# Reading an Interface Through Replacements: A Minibinder Against a CBM20 Domain

The target is a carbohydrate-binding module family 20 domain-containing protein from Gammaproteobacteria.

Target sequence: ISFSCYNGYTTLGQSVYAVGSVAQLGNWAVESAVKLDPSQYPTWSATITVPAQQDVEWKCIKRDESDPTANLVWQSGSNNQFNSDNQTTTQGSF

Starting binder, the first parent sequence: GSSSSSVDVAEVKEVIAALEELAEDVKDGKFDKNKLNRIMYRAYDAVKGSKAAKKLLKAYKKFDDKYENGDADDDDIIDYIKKAIKILREAL

The two are predicted to dock like this:
Amino acid sequence: ISFSCYNGYTTLGQSVYAVGSVAQLGNWAVESAVKLDPSQYPTWSATITVPAQQDVEWKCIKRDESDPTANLVWQSGSNNQFNSDNQTTTQGSF
Amino acid sequence: GSSSSSVDVAEVKEVIAALEELAEDVKDGKFDKNKLNRIMYRAYDAVKGSKAAKKLLKAYKKFDDKYENGDADDDDIIDYIKKAIKILREAL
């Protein structure tokens, strides 16, 4: 599943992560969130394997790479959602 | 024998080439701050855990503060890019 976070404006030393309702996304624990790739900054993206046949909720976060609680910023609004059987991509935005 | 460093030499060389291209973009009036940020995240990751990473972070934050205050002109941008290249070459 390709995860994308749009409008991920950060500074060096801070990164965008995906955190969500499944273990592969850290079970909503920000210290276990998955670091995304800034190669298309300010869009951050990664391919993450998640369980089949599952409704997944997740959010984009900005956090410091060295301190997962420092300068923590959550995307606003409702959780992003997708079903792993019906979709190959999922998107969030700040 | 010499221990290998955590520096990704091949990636550093690619980042330097991208920074040289970016400096030409500034001269052409085509500077994109998002493109600089994409390159700097590659650079930081390629030298993560080394003294070069600390130097890049310090230099970038100083430049970024100036740029975001509207005080950086094209010469300031090019000077930063050259400094980043120098730090990366020293890491090789």

No laboratory measurements enter this account: the structures and the effects on binding are all computational predictions.

## Trial 1: Y44E

The first trial makes one replacement, Y44E, in the binder's second helix. Predicted binding affinity following Y44E turns out higher, a plain gain. Y44 rests against the target's L12, a greasy loop residue. E44 still touches L12, but its negative charge now lies near the target's E65, also negative. That proximity would ordinarily count against the change, so the contacts do not explain the gain. Y44E is carried forward, and the parent sequence now has E44.

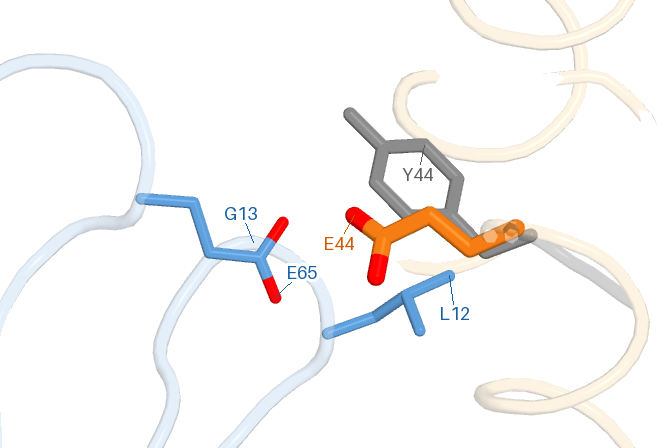
Close-up of Y44E, with the old side chain in gray, the new one in orange and the target's L12, G13 and E65 in blue. These views use one predicted model apiece and draw its polar contacts as dashes; the discussion ignores those that don't recur across predictions.

## Trial 2: R38I, Y41K and E44R

Three replacements are made together in helix 2: R38I, Y41K and E44R. Summary line: R38I, Y41K and E44R, and predicted binding to the target. Direction: downward, by a large margin. In the parent sequence, R38 lies against the target's S39, Q40 and Y41 and hydrogen-bonds to the backbone of that Y41. The binder's own Y41 hydrogen-bonds to the target's T10 and to the backbone of T11 and Q14, while its ring contacts L12, P38, Y41 and W44. E44 touches L12. The variant's pose is too uncertain for its new contacts to be read. One likely factor is that lysine has no aromatic ring to offer the target's Y41 and W44, but the three changes cannot be separated. The parent sequence stays as it was.

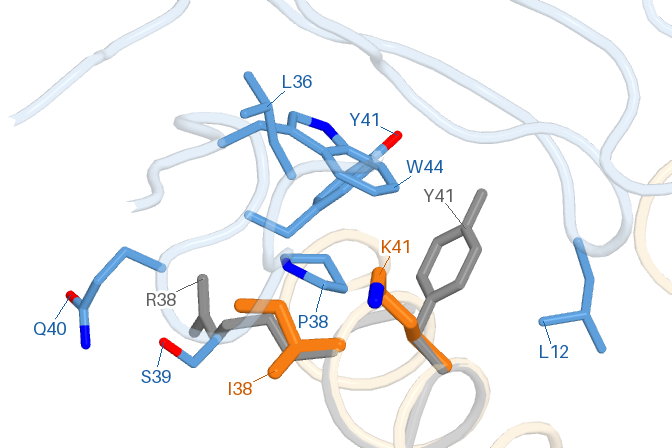
Close-up of Y41K and R38I, the variant laid onto the earlier design's pose, with the target's L12, L36, P38, S39, Q40, Y41 and W44.

## Trial 3: R38F, E44Y and D64H

This trial combines R38F and E44Y in helix 2 with D64H in helix 3. Were the binder to take on all three, the predicted result would be a large loss of binding. R38 has the contacts with the target's S39, Q40 and Y41 described above, E44 touches L12, and D64 only grazes T11. Phenylalanine cannot supply the hydrogen bond that R38 makes to the backbone of the target's Y41, which may contribute. E44Y also undoes the replacement that brought a gain in Trial 1. How the loss divides among the three is unknown, and the model gives no dependable placement for the new side chains. None of them is kept.

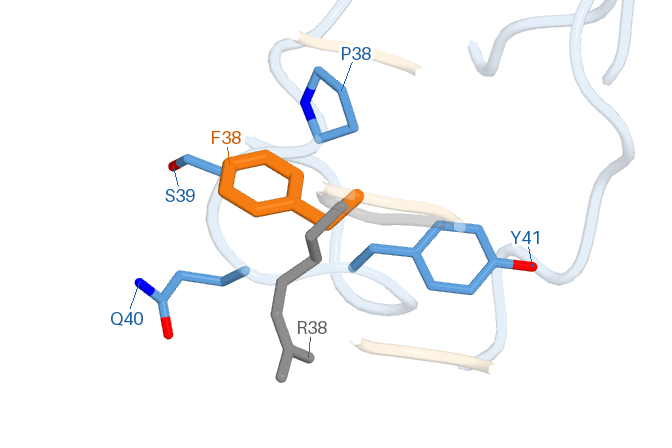
Close-up of R38F, the variant laid onto the earlier design's pose, with the target's P38, S39, Q40 and Y41.

## Trial 4: M40V, Y41S and K48Q

Here M40V and Y41S fall in helix 2, and K48Q in the loop that follows. Assessed by computation with all three, the binder falls far below the parent sequence. M40 covers the target's L12, Y41 holds its wide set of polar and aromatic contacts, and K48 sits near the target's K35, where two positive charges face each other. Serine is small and has no ring, so it probably cannot fill the space Y41 occupies. Removing the charge at position 48 might have been expected to help, but any such benefit is hidden within the combined result. The variant's contacts cannot be read with confidence, and the parent sequence is retained.

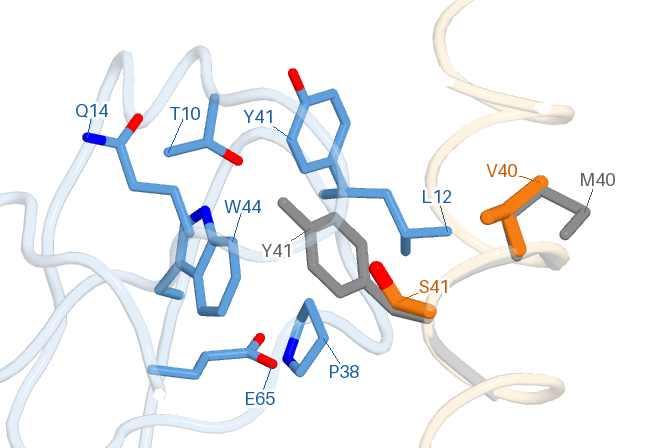
Close-up of Y41S and M40V, the variant laid onto the earlier design's pose, with the target's T10, L12, Q14, P38, Y41, W44 and E65.

## Trial 5: Y41H

Y41H is tested alone, at the helix 2 position with the most contacts. Predicted binding affinity following Y41H turns out much lower. Histidine is aromatic and can form hydrogen bonds, so it shares two of tyrosine's traits. It is also smaller and more polar, and a plausible inference is that it covers the target's L12, P38, Y41 and W44 less well. The predicted pose is not secure enough to show which contacts survive. With only one replacement made, the loss belongs to this position, and Y41 remains in the parent sequence.

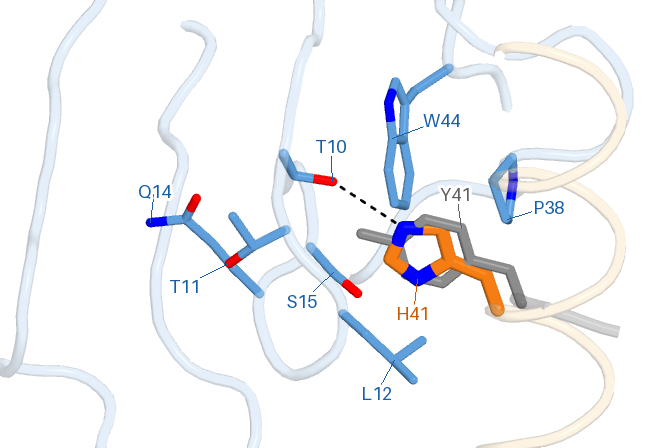
Close-up of Y41H, with the target's T10, T11, L12, Q14, S15, P38 and W44.

## Trial 6: A18E, E44Q and L57S

The replacements are A18E in helix 1, E44Q in helix 2 and L57S in helix 3. Summary line: A18E, E44Q and L57S, and predicted binding to the target. Direction: downward, a plain loss rather than a large one. A18 has no steady contact with the target, and neither does E18. Q44 still rests on the target's L12 and no longer places a negative charge near E65. L57 also covers L12, whereas S57 scarcely reaches it. Y60 gains contact with the target's T11. The weaker cover over L12 is a reasonable suspect, since serine is small and polar, but no single replacement is isolated. The parent sequence does not change.

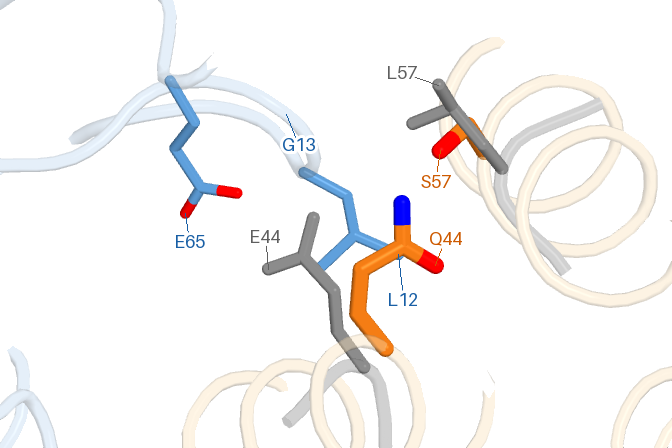
Close-up of E44Q and L57S, with the target's L12, G13 and E65.

## Trial 7: S6L, E21D and A52H

Three replacements are made: S6L in the leading loop, E21D in helix 1 and A52H in helix 3. Were the binder to take on all three, the predicted result would be an improvement in binding, plain in size. None of the original residues has a steady contact with the target, and none of the new ones gains one. The contacts therefore leave the improvement unexplained. An effect on the binder's own fold is possible, but nothing here shows it, nor which replacement matters. All three are carried forward alongside E44.

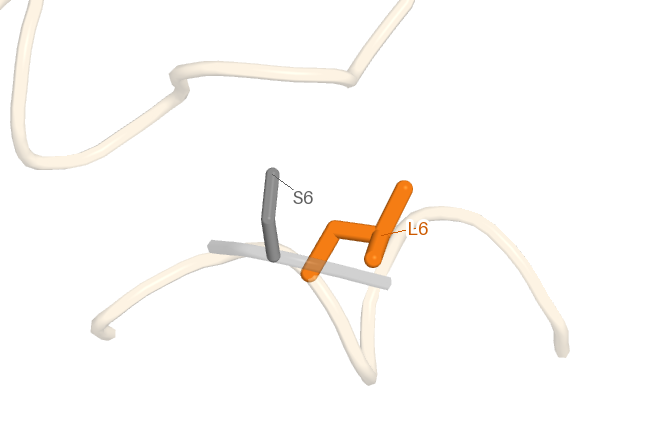
Close-up of S6L, where no target residue is close enough to be drawn.

## Trial 8: M40I

M40I is a single replacement in helix 2. Assessed by computation with M40I, the binder falls far below the parent sequence. M40 lies against the target's L12. Isoleucine is greasy too, but it is branched and shorter in reach than methionine, so shape rather than greasiness may be what counts. The new contacts cannot be read reliably. M40 stays.

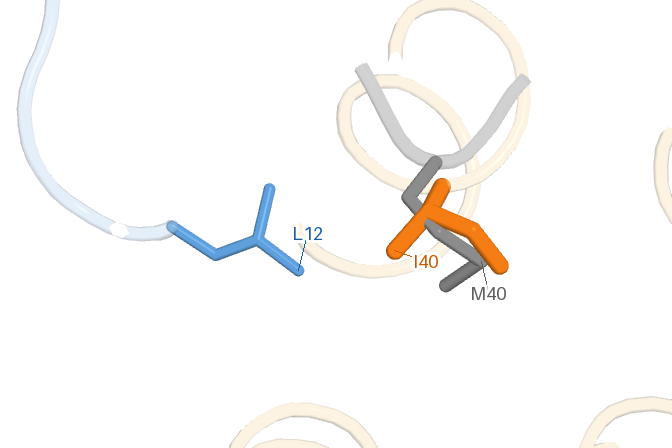
Close-up of M40I, with the target's L12.

## Trial 9: V15I, Y41S, D45S and K61R

Four replacements are combined: V15I in helix 1, Y41S and D45S in helix 2, and K61R in helix 3. Predicted binding affinity following the set turns out much lower. V15 and K61 have no steady contact with the target, and D45 just reaches the target's K35. Y41 carries far more of the interface than the other three, so its exchange for a small serine is the likeliest source of trouble, though the trial cannot prove it. The variant's placement is uncertain, and the parent sequence continues without these changes.

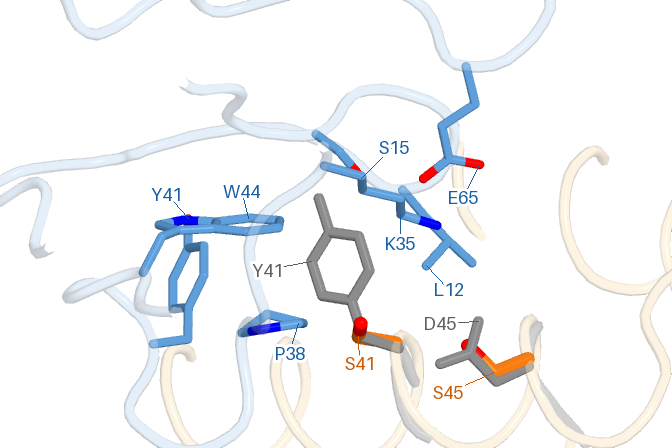
Close-up of Y41S and D45S, the variant laid onto the earlier design's pose, with the target's L12, S15, K35, P38, Y41, W44 and E65.

## Trial 10: N37Y

N37Y places a large aromatic side chain in helix 2, beside the other contact residues. Summary line: N37Y and predicted binding to the target. Direction: downward, by a large margin. N37 touches the target's Y41 and hydrogen-bonds to it. Y37 makes more contacts, reaching the target's T10, T11, L12, Y41 and W44, with hydrogen bonds to T10 and to the backbone of Q14. Meanwhile the binder's Y41 loses its hydrogen bonds to T10 and the T11 backbone and its contact with L12, and gains a hydrogen bond to K35. The newcomer seems to displace Y41 from part of its site, so a longer list of contacts at one position need not mean a better interface. N37 is kept.

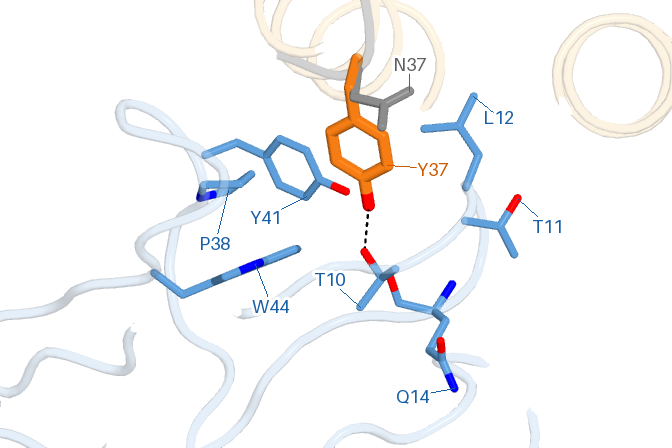
Close-up of N37Y, with the target's T10, T11, L12, Q14, P38, Y41 and W44.

## Trial 11: Y41T

Y41T is another single replacement at the central helix 2 position. Were the binder to take on Y41T, the predicted result would be a large loss of binding. Threonine keeps a hydroxyl group but has no aromatic ring and much less bulk. A hydroxyl by itself therefore appears insufficient beside the target's L12, P38, Y41 and W44. No trustworthy set of new contacts is available, and Y41 stays.

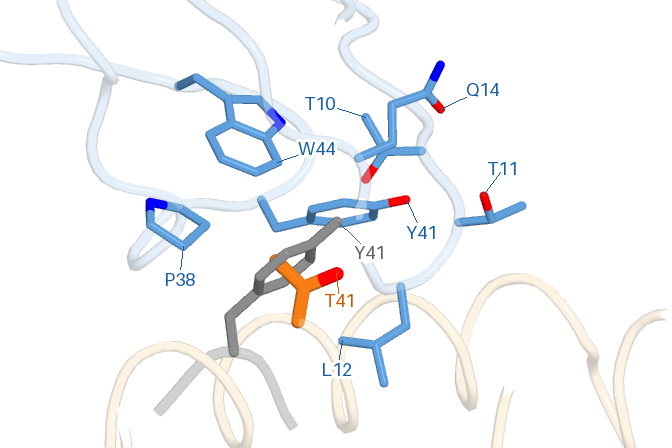
Close-up of Y41T, with the target's T10, T11, L12, Q14, P38, Y41 and W44.

## Trial 12: Y41L, E44K and L57F

Y41L and E44K in helix 2 are joined by L57F in helix 3. Assessed by computation with all three, the binder falls far below the parent sequence. All three original residues touch the target's L12, and Y41 adds its hydrogen bonds and its contacts with P38, Y41 and W44. Leucine is greasy but cannot form those side-chain hydrogen bonds, which may account for part of the loss. The contributions of K44 and F57 remain unknown, because the pose is unreliable. The parent sequence is unchanged.

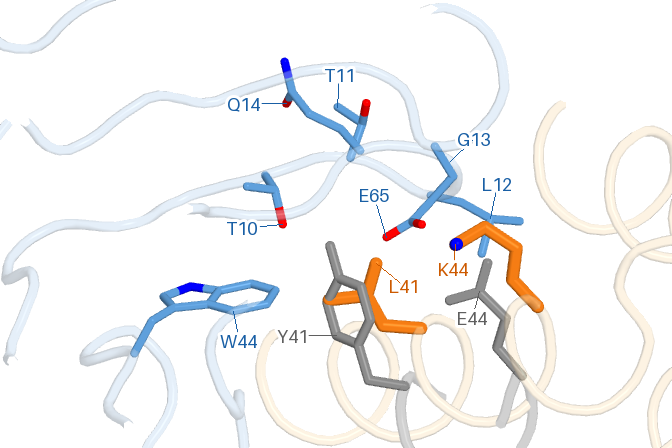
Close-up of Y41L and E44K, with the target's T10, T11, L12, G13, Q14, W44 and E65.

## Trial 13: N34W

N34W exchanges a modest polar residue in helix 2 for the bulkiest natural side chain. Predicted binding affinity following N34W turns out much lower. N34 rests against the target's Y41. Tryptophan could in principle pair with that aromatic ring, but its size may not fit the space available. The model's placement is too doubtful to confirm this. N34 remains.

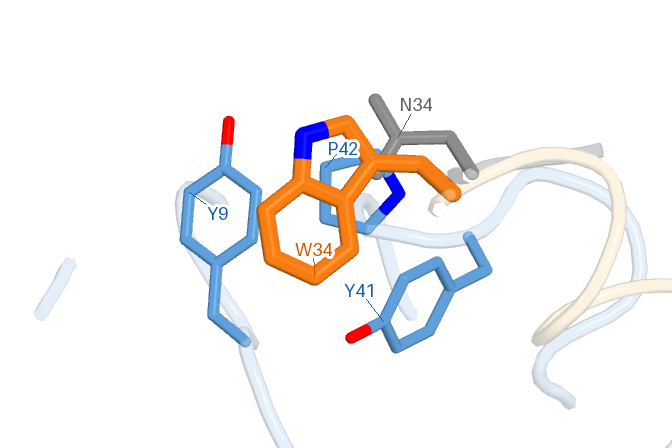
Close-up of N34W, with the target's Y9, Y41 and P42.

## Trial 14: N37L, M40F and Y41F

Three neighboring helix 2 residues change together: N37L, M40F and Y41F. Summary line: N37L, M40F and Y41F, and predicted binding to the target. Direction: downward, by a large margin. The set makes this stretch greasier. N37 and Y41 both hydrogen-bond to the target, and neither leucine nor phenylalanine has a side chain that can do so. Loss of polar contacts is thus a sensible inference, but M40F may also matter, and the new pose is not dependable. All three original residues are retained.

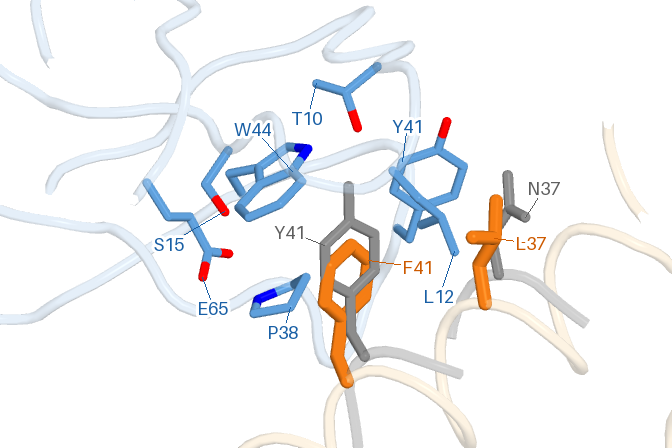
Close-up of Y41F and N37L, with the target's T10, L12, S15, P38, Y41, W44 and E65.

## Trial 15: Y41F

Y41F, now tested alone, removes only the hydroxyl group from the tyrosine. Were the binder to take on Y41F, the predicted result would be a large loss of binding. F41 keeps every packing contact, with the target's L12, P38, Y41 and W44. What disappears is the hydrogen bonding to T10 and to the backbone of T11 and Q14. This is an unusually clean comparison: the ring stays, the polar contacts go, and the loss probably follows from their absence. The parent sequence keeps Y41.

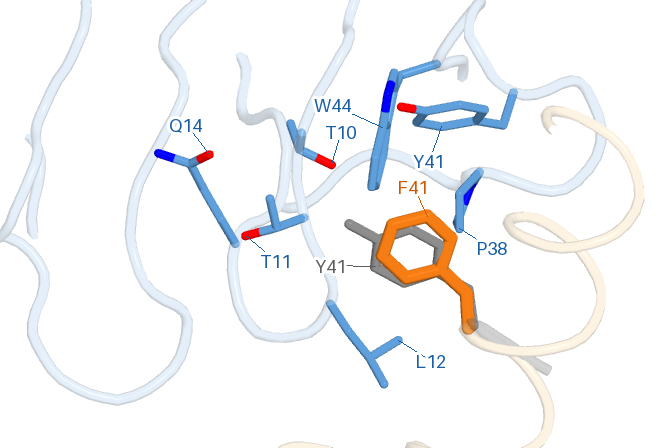
Close-up of Y41F, with the target's T10, T11, L12, Q14, P38, Y41 and W44.

## Trial 16: R38K

R38K exchanges one positively charged residue in helix 2 for another. Assessed by computation with R38K, the binder falls far below the parent sequence. K38 still touches the target's Y41, but the contacts with S39 and Q40 are gone, as is the hydrogen bond to the Y41 backbone. Charge alone evidently does not replace arginine in the model; its larger, flatter polar end group may suit this loop better. R38 is kept.

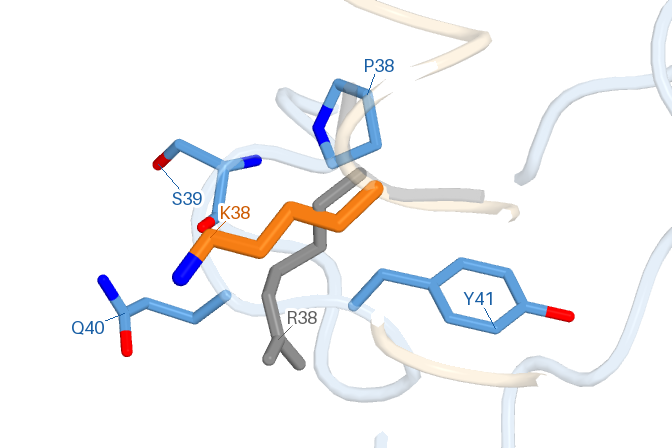
Close-up of R38K, with the target's P38, S39, Q40 and Y41.

## Trial 17: D45S

D45S removes a negative charge near the end of helix 2. Predicted binding affinity following D45S turns out lower, a plain loss. D45 only just reaches the target's K35, and S45 has no steady contact at all. Opposite charges attract, so D45 may help through mild attraction to K35 even without close contact. D45 stays.

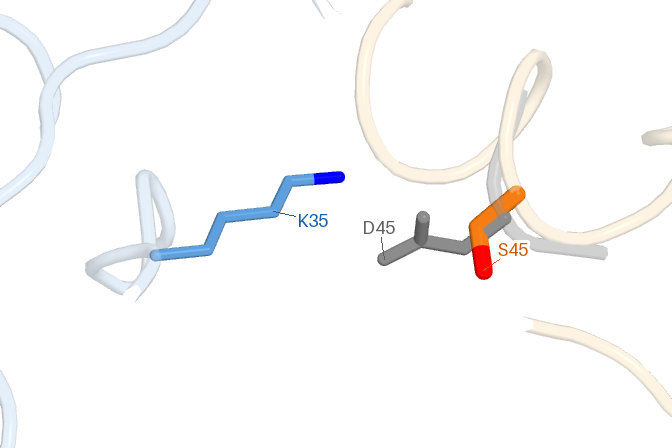
Close-up of D45S, with the target's K35.

## Trial 18: N37S, R38K and Y41S

This trial combines N37S, R38K and Y41S, all in helix 2. Summary line: N37S, R38K and Y41S, and predicted binding to the target. Direction: downward, by a large margin. All three original residues contact the target's Y41, and R38K alone already brought a large predicted loss. Serine at position 41 also gives up the aromatic ring, a probable further cost. The share due to N37S cannot be told, and the new contacts are not reliably modelled. The parent sequence stands.

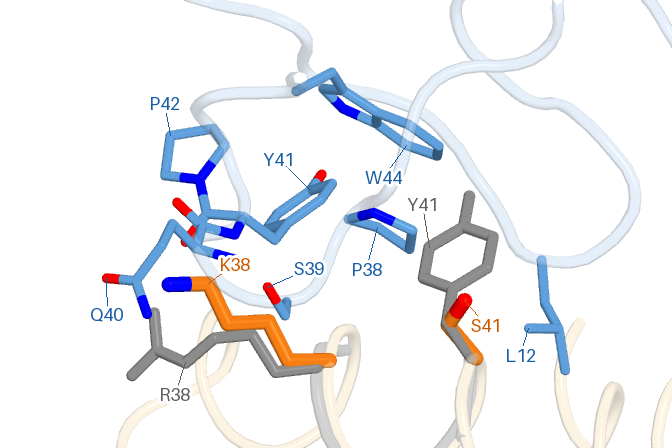
Close-up of Y41S and R38K, the variant laid onto the earlier design's pose, with the target's L12, P38, S39, Q40, Y41, P42 and W44.

## Trial 19: S3G, F63W, N69A and A84T

Four replacements are made: S3G in the leading loop, F63W and N69A in helix 3, and A84T in helix 4. Were the binder to take on all four, the predicted result would be an improvement in binding, plain in size. None of these positions has a steady contact with the target before or after. The one recorded change at the interface is the loss of a hydrogen bond between the binder's D64 and the target's T11, which would not be expected to help. The contacts therefore do not explain the gain, and no single replacement can claim it. All four are carried forward.

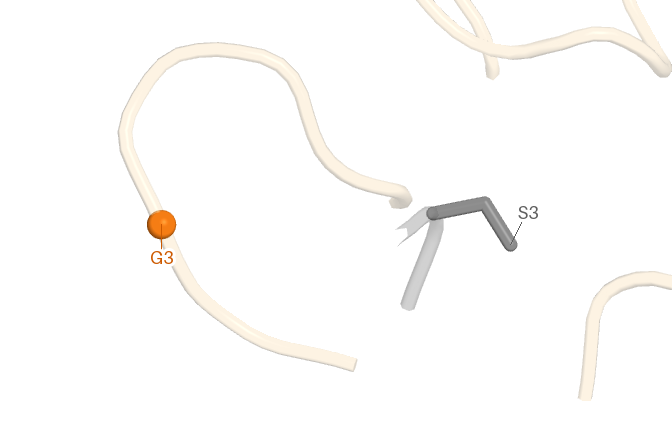
Close-up of S3G, the old binder laid onto the new pose, where no target residue is close enough to be drawn.

## The Final Design

The overall best is the parent sequence after Trial 19. It carries Y44E, then S6L, E21D and A52H, then S3G, F63W, N69A and A84T, and its predicted binding is far better than that of the starting binder.

Final sequence: GSGSSLVDVAEVKEVIAALEDLAEDVKDGKFDKNKLNRIMYRAEDAVKGSKHAKKLLKAYKKWDDKYEAGDADDDDIIDYIKKTIKILREAL

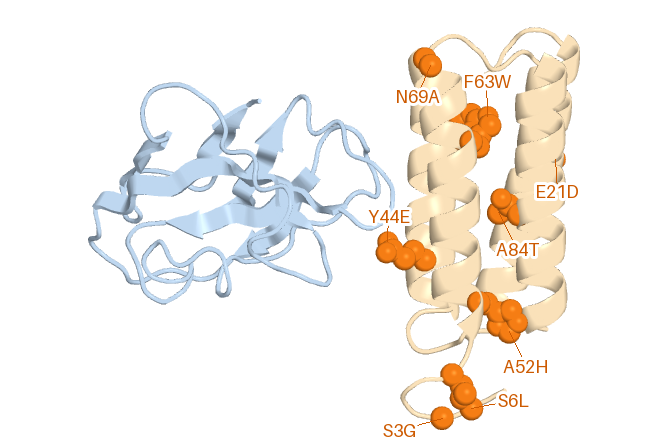
The whole final complex, with the target in pale blue, the binder in pale orange and the side chains that differ from the start as orange spheres.

## What This Target Wants From a Binder

The predictions favor a binder whose second helix carries most of the interface. At its center, position 41 calls for tyrosine: an aromatic ring to lie among the target's L12, P38, Y41 and W44, and a hydroxyl group for hydrogen bonding around T10, T11 and Q14. Histidine, threonine and phenylalanine each bring a large predicted loss there on their own, and every group containing a change at this position also loses.

Position 38 favors arginine, which reaches the target's S39, Q40 and Y41; lysine is a poor substitute despite its charge. Position 40 favors methionine against L12, since isoleucine alone fares much worse. Positions 34 and 37 favor asparagine beside the target's Y41, and the large aromatic residues tried there singly, tryptophan and tyrosine, are best avoided. Position 45 favors a negative charge near K35, with a smaller penalty for losing it.

Other lessons are less certain. Glutamate is favored over tyrosine at position 44, for reasons the contacts do not reveal. Leucine at position 57 offers greasy cover for L12, but its replacements were tried only in groups. Changes away from the interface accompany two of the predicted gains, yet they too came in groups, and similar distant changes also appear in sets that lose. The predictions therefore favor keeping the helix 2 contacts intact and exploring distant positions one at a time.